Side-chain swaps in an antibody Fv modelled against a nitrite reductase subunit

The target was the small subunit of assimilatory nitrite reductase [NAD(P)H].

Target sequence: MAGWEAVCRVGEIPEGEGRTFRIRGLEVAVFNDGGRFSAILDRCPHAGGSLGSGWVEDGTAVCPLHYWRFRLDDGRCVAGGGGGVPGFDCEVRDGRVWLST

Starting Fv, numbered sequentially along each chain: VH: QVQLQQSGPELVRPGVSVKISCKGSGHTAPVDLMHWVRQSHVKSLEWIGVIHLNTGETNYNQRFKGKATMTVDKSSSTAYLELARLTSEDSAIYYCSRFTVPGGRISRYWGQGTTLTVSS VL: DIMLTQSPLSLPVSLGDQASISCRSSQGLLYSEGYNSLEWYLQKPGQSPKLLIYKASNRASGVPDRFSGSGSGTDFILKISRVEAEDLGVYYCFQGFPDQFTFGGGTKLEIK

Predicted complex (target, then binder):
Amino acid sequence: MAGWEAVCRVGEIPEGEGRTFRIRGLEVAVFNDGGRFSAILDRCPHAGGSLGSGWVEDGTAVCPLHYWRFRLDDGRCVAGGGGGVPGFDCEVRDGRVWLST
Amino acid sequence: QVQLQQSGPELVRPGVSVKISCKGSGHTAPVDLMHWVRQSHVKSLEWIGVIHLNTGETNYNQRFKGKATMTVDKSSSTAYLELARLTSEDSAIYYCSRFTVPGGRISRYWGQGTTLTVSS
Amino acid sequence: DIMLTQSPLSLPVSLGDQASISCRSSQGLLYSEGYNSLEWYLQKPGQSPKLLIYKASNRASGVPDRFSGSGSGTDFILKISRVEAEDLGVYYCFQGFPDQFTFGGGTKLEIK
């Protein structure tokens, strides 16, 4: 897959959790939401907190320090000061999670 | 089985500092947060702040900035709350509360509380 | 500042009664996003608080099904269908709005 990079195995991200990966100079948070994997930029625009260190609720990534919430499907801020974070294409293939930058 | 063990009661004079400890289990989950809360007769429950046990990053209630400092020692699995320039208004029971999300399910445990009495 | 107002402050009951406890938030932004961060806690005498309900209506592990939470927006209710002696104590609501974490003032459930 040209322009794609495998970041982990599926089982390395438990249900409802996220992990942060560094890819081409970006920190990208990948979340497991009911077996569906989504990727957004890791740093919360509010105070620079790591979204990948938070959890998933109701299709959103939750910042663990301030409870700002970002929709996993498009990165929109749905609880907090507005705005959003960029999303990334994310696929599961051959038991691995792939990111497109 | 005990999940959070807090340090014992403190009786202190106004103007000093105190450091309360909260020791958890030895393992660390990726989402692992320690909240600090106090309870007084007059004000009931007040949220002090949260520290991420893996990153050391913090968020404080604005009313406790300058009063409270949260730290963590990963080697001992112990979180700390330091309270400065104590007054009688700081007399309360101080709780630590651990928040994790194993398998997407919220798990929250509380310490037994640490009674702080500040008397002149 | 977001305030949580509980009512009643004291709720005298007989064992076996139904009980309802109200929590009102001064700010209603949560419901417009379909998002509820409201929690309910019970503090029994001499004990630390224990989580009963999270996300307004989800029972925590080990919580009996006689406890139910409902509501959205600004108005939330905890119901106990048949009060038992072990349910006596002080009930608190808690709201984790972005950047603002607050408790309600408490409702004491006690015997008449």

All structures and binding outcomes here came from prediction, and none was measured.

(1) The swap of H to E at VH position 52 appeared strongly unfavorable to predicted binding. In the starting design, this CDR-H2 histidine hydrogen-bonded to the backbone of target S53 and lay against target S53 and P64. The mutant could not be placed reliably on the target, so its contacts were unknown. Glutamate lacks the ring and normally cannot donate a hydrogen bond, and its charge may have been costly to bury here. The starting design remained the current lead.

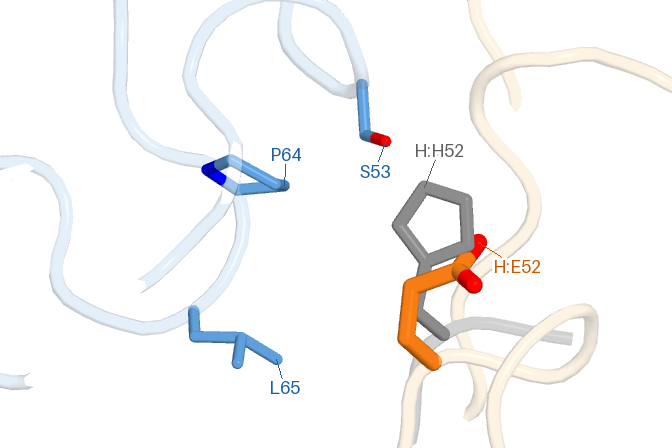
The VH H52E swap near target S53, P64 and L65, with the old side chain in gray, the new one in orange and target residues in blue. Throughout, dashed lines are the polar contacts of just the one model drawn; the description keeps to bonds found in a majority of the models.

(2) With I changed to R at VH position 106, predicted affinity improved. The isoleucine, in CDR-H3, had only grazed target E57, whereas the arginine formed a salt bridge with it. That pairing probably outweighed the repulsion from target R69 nearby. VL Y31 also gained contact with target R69, and VL D99 with target W68. This mutant became the current lead.

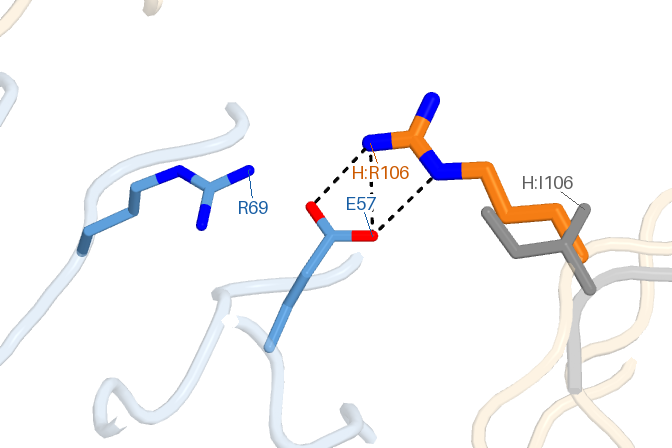
The VH I106R swap with target E57 and R69.

(3) After swaps of D to N at VL position 99 and F to S at VL position 101, the complex was predicted to form less readily. Both sites lie in CDR-L3. The asparagine kept the hydrogen bonds to the target H66 backbone and to target W68, but no longer rested against W68. The small serine gave up the phenylalanine's contact with target Y67, and VL P98 lost target A79. Reduced packing was a plausible cause, although the two swaps could not be judged separately. Neither was kept.

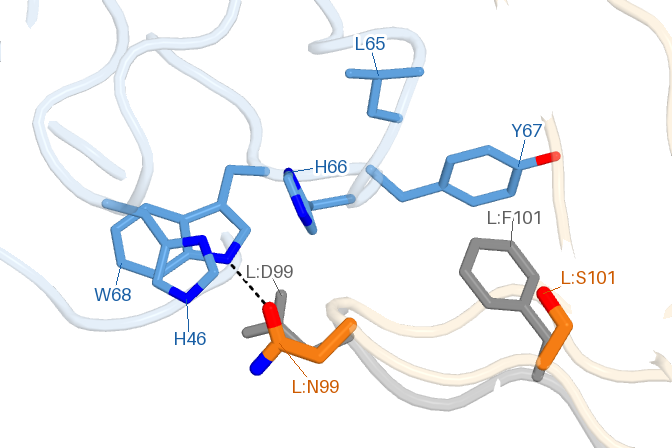
The VL D99N and F101S swaps with target H46, L65, H66, Y67 and W68.

(4) The predicted effect of P to I at VH position 30 was a large reduction in binding relative to the current lead. The proline, in CDR-H1, had sat against target E17 and R19, and no dependable arrangement of the complex emerged for the mutant. A branched, purely nonpolar side chain may have fitted poorly between these charged residues, but no contacts were available to test this. The swap was dropped.

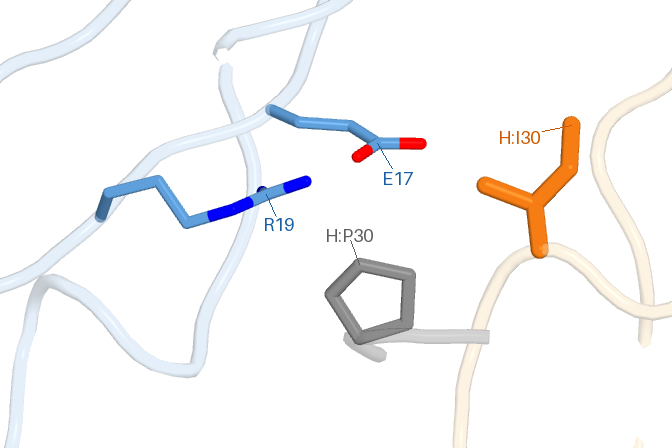
The VH P30I swap near target E17 and R19, with the mutant laid onto the earlier design's pose.

(5) Relative to the current lead, F to W at VL position 101 seemed to disfavor complex formation in the model. The phenylalanine had nestled against target Y67, which the tryptophan only brushed, and VL Y31 lost its contact with target R69. The larger ring thus made less contact, suggesting that the site could not accommodate it well. The current lead was unchanged.

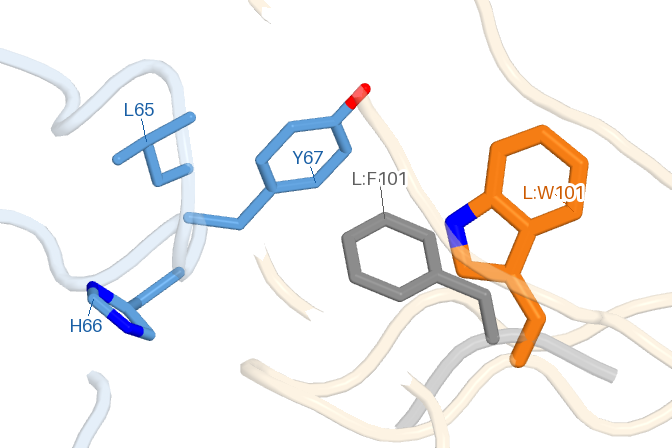
The VL F101W swap with target L65, H66 and Y67.

(6) Together, L to F at VH position 33, S to R at VL position 32 and D to S at VL position 99 appeared highly unfavorable to predicted binding. In the current lead, VH L33 lay against target P64, VL S32 made slight contact with target V78, and VL D99 hydrogen-bonded to target H66 and W68. The mutant's placement was too uncertain to read new contacts. Crowding by the two larger side chains or the loss of the aspartate's interactions could each have contributed. All three swaps were discarded.

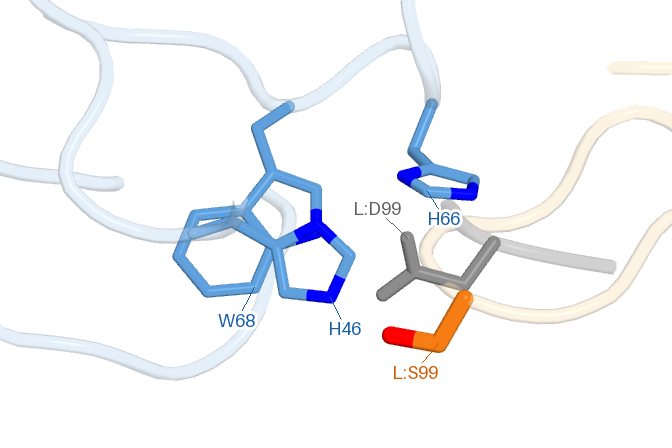
The VL D99S swap with target H46, H66 and W68.

(7) With L to N at VL position 29 and S to D at VL position 37, computed affinity improved. Neither CDR-L1 residue had engaged the target consistently, and the asparagine still did not. The aspartate, however, formed a salt bridge with target R69 and met target Y67. Around it, VL Y35 gained target T60 and V78 and VL K55 gained target E57, while VL Y31 lost target R69 and VL P98 lost target Y67 and A79. The new charge pair was an attractive explanation, but an indirect effect of VL N29 on the loop could not be excluded. Both swaps entered the current lead.

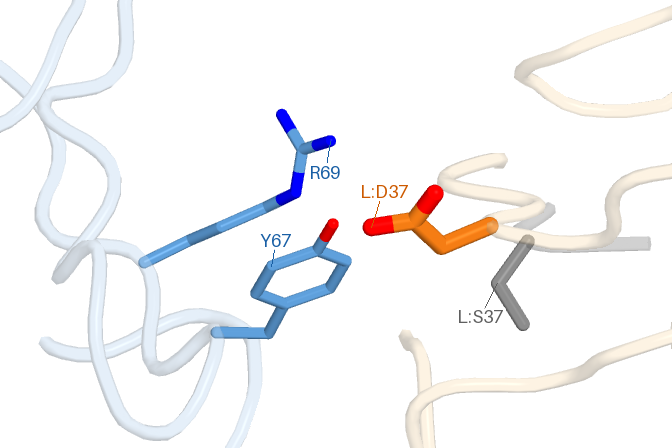
The VL S37D swap with target Y67 and R69.

(8) After D to E at VL position 99, the complex was predicted to form about as readily as before. In the current lead, the aspartate touched target H46 and hydrogen-bonded to both H46 and target W68. The longer glutamate kept the interactions with H46 but lost the bond to W68, which suggested that this bond was dispensable. The aspartate was retained.

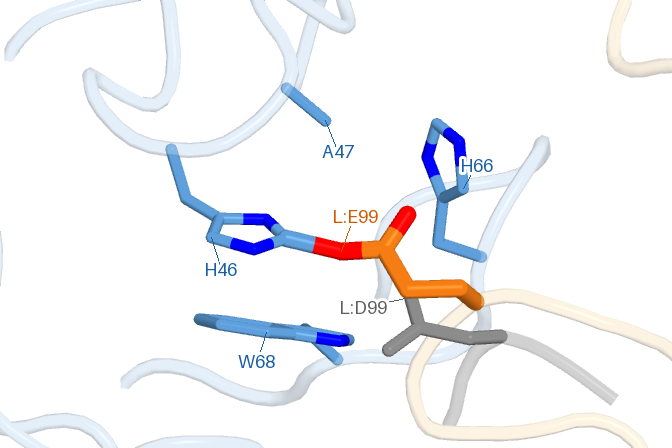
The VL D99E swap with target H46, A47, H66 and W68.

(9) The effect of F to Y at VL position 101, judged against the current lead, was a reduction in predicted binding. The phenylalanine contacted target H66 and Y67, and the tyrosine only Y67. The added hydroxyl made no hydrogen bond to the target that might have repaid its burial. Like tryptophan, tyrosine may have been too large or too polar for this site, and it was not kept.

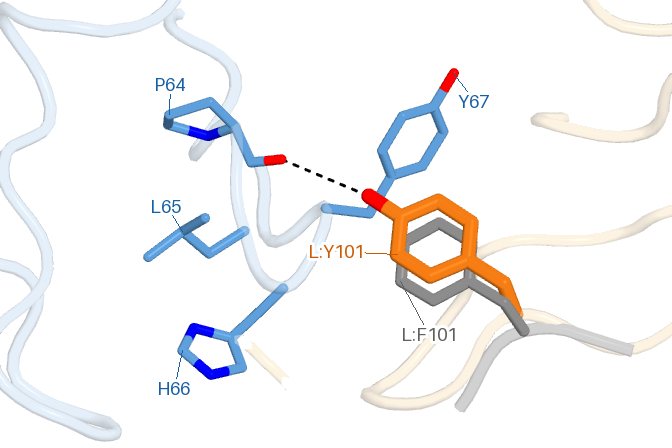
The VL F101Y swap with target P64, L65, H66 and Y67.

(10) The pair of G to L at VH position 103 and R to K at VH position 106 seemed to disfavor complex formation in the prediction. The CDR-H3 glycine had just skimmed target E15, whereas the leucine reached target P14 and made a backbone hydrogen bond to target E17. The lysine preserved the salt bridge to target E57 without the close approach to target R69, and VL E33 gained a salt bridge with target R71. These apparently helpful contacts did not explain the decline, which could not be assigned to either swap. The current lead stood.

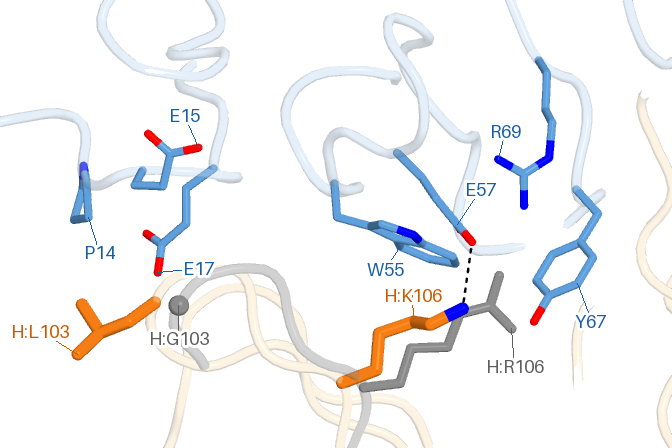
The VH G103L and R106K swaps with target P14, E15, E17, E57 and R69.

(11) The swaps of G to M at VH position 103 and Y to F at VL position 31 appeared inconsequential for predicted binding. The methionine found no lasting partner on the target. In CDR-L1, the phenylalanine lay against target A79 as the tyrosine had, suggesting that this contact did not need the hydroxyl. VH E57 gained a hydrogen bond to the backbone of target S50, with no evident net benefit. Neither swap was carried forward.

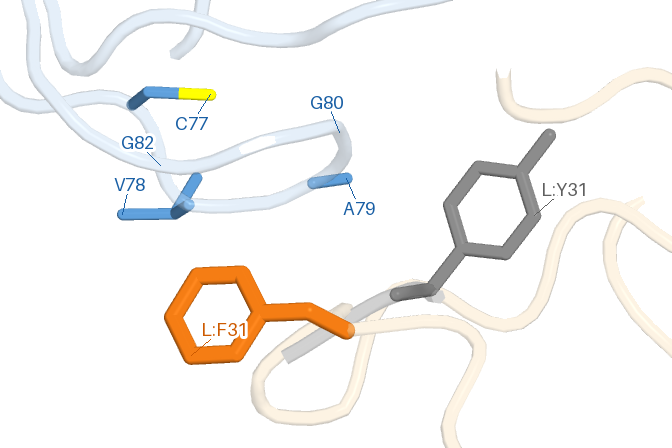
The VL Y31F swap near target V78, A79 and G80, with the old binder laid onto the new pose.

(12) With P to H at VH position 30, F to A at VH position 99 and F to L at VL position 97, predicted affinity improved. The histidine kept the proline's contacts with target E17 and R19, and added hydrogen bonds to R19 and to the backbones of target G18 and G52. Such bonds, unavailable to the isoleucine side chain tried earlier, plausibly suited this polar patch. The alanine, in CDR-H3, surrendered contact with target W55. In CDR-L3, the leucine settled against target W68, A79 and G80, where the phenylalanine had made no persistent contact. VH E57 also bonded to the backbone of target S50. No single swap could be credited, and all three passed into the current lead.

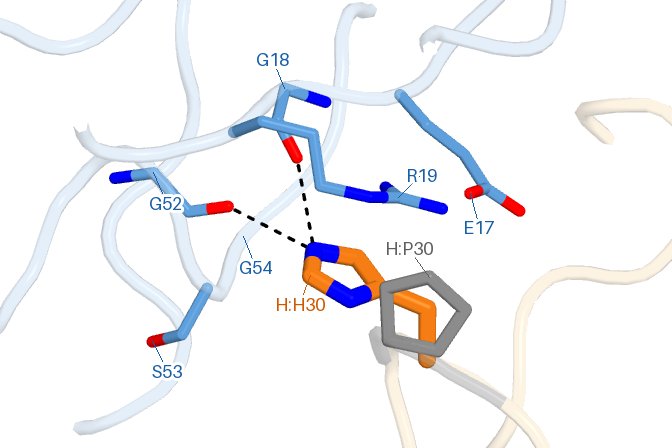
The VH P30H swap with target E17, G18, R19 and G52.

(13) After E to Q at VH position 57, the modelled complex formed about as readily. This CDR-H2 glutamate had made a salt bridge with target R43 and a hydrogen bond to the target S50 backbone. The glutamine lost the salt bridge but kept the S50 bond, added another to the target G48 backbone, and touched target G49 and L65. These neutral contacts apparently compensated for the charge pair. The current lead kept its glutamate.

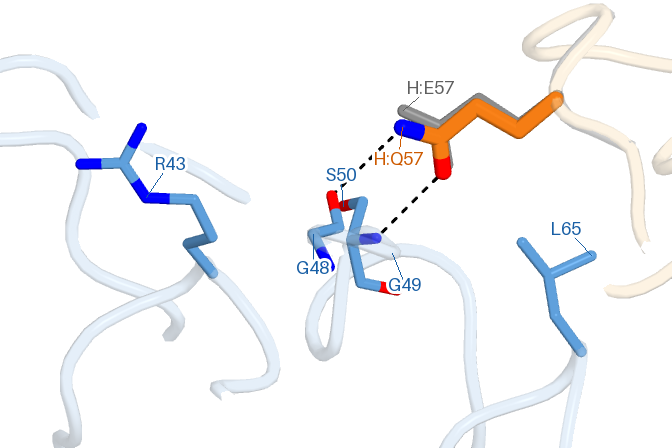
The VH E57Q swap with target R43, G48, G49, S50 and L65.

(14) The predicted effect of L to I at VL position 30 was essentially neutral. The CDR-L1 leucine had shared a backbone-to-backbone hydrogen bond with target G80, which the isoleucine only grazed. VL L97 lost target A79 and G80, and VH N59 lost a hydrogen bond to target H66. The unchanged outcome suggested that these contacts were not critical. The swap was not adopted.

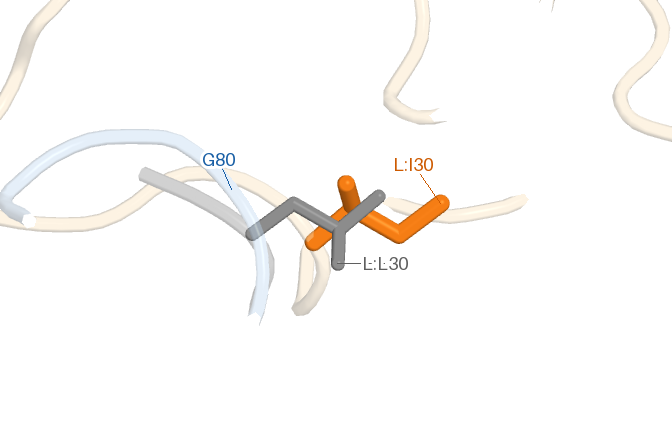
The VL L30I swap with target G80.

(15) Relative to the current lead, L to V at VH position 33 and F to L at VL position 101 seemed to leave predicted complex formation unaffected. The valine, in CDR-H1, still met target P64, while the leucine lost target Y67 and only brushed target L65. VH H30 gained target S53, and VH V31 exchanged target G54 for E17. The hydrogen bond from VH N59 to target H66 and the salt bridge from VL D37 to target R69 both disappeared. Gains may have offset losses, but neither Y67 packing at VL 101 nor that salt bridge looked indispensable. The swaps were not retained.

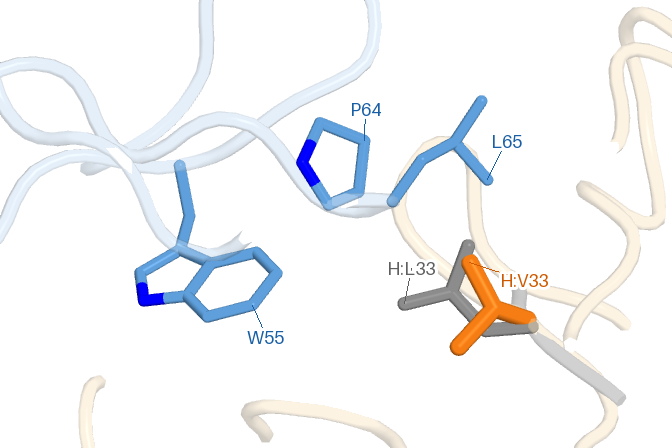
The VH L33V swap with target W55, P64 and L65.

The best design overall was mutant 12, which carried P30H, F99A and I106R in VH and L29N, S37D and F97L in VL. It was predicted to bind far better than the starting Fv, and its interface was modelled with confidence.

Final sequence: VH: QVQLQQSGPELVRPGVSVKISCKGSGHTAHVDLMHWVRQSHVKSLEWIGVIHLNTGETNYNQRFKGKATMTVDKSSSTAYLELARLTSEDSAIYYCSRATVPGGRRSRYWGQGTTLTVSS VL: DIMLTQSPLSLPVSLGDQASISCRSSQGNLYSEGYNDLEWYLQKPGQSPKLLIYKASNRASGVPDRFSGSGSGTDFILKISRVEAEDLGVYYCFQGLPDQFTFGGGTKLEIK

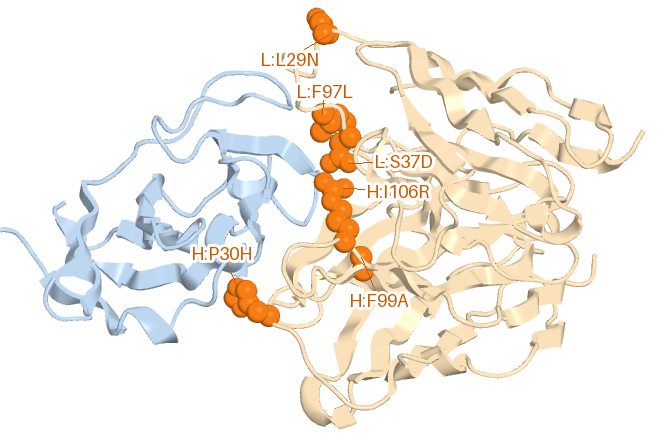
The whole final complex, with the target in pale blue, the binder in pale orange and side chains that differ from the start as orange spheres.

The predictions favored a binder that met the target's polar edges with complementary groups. The clearest gain came from arginine at VH 106, paired with target E57. Histidine was preferred to glutamate at VH 52, against target S53 and P64. Histidine at VH 30, bonding to target G18, R19 and G52, and aspartate at VL 37, facing target R69, were also favored, though only in combination with other swaps. VH 57 accepted glutamate or glutamine, and VL 99 either acidic residue beside target H46.

At the nonpolar contacts, the predictions favored fit over bulk: leucine or valine at VH 33 against target P64, leucine at VL 97 near target W68, and phenylalanine, or possibly leucine, at VL 101. They argued most strongly against glutamate at VH 52, isoleucine at VH 30, and the combination of VH F33 with VL R32 and S99. Tryptophan and tyrosine at VL 101 were also disfavored, as were the pairs VL N99 with S101 and VH L103 with K106.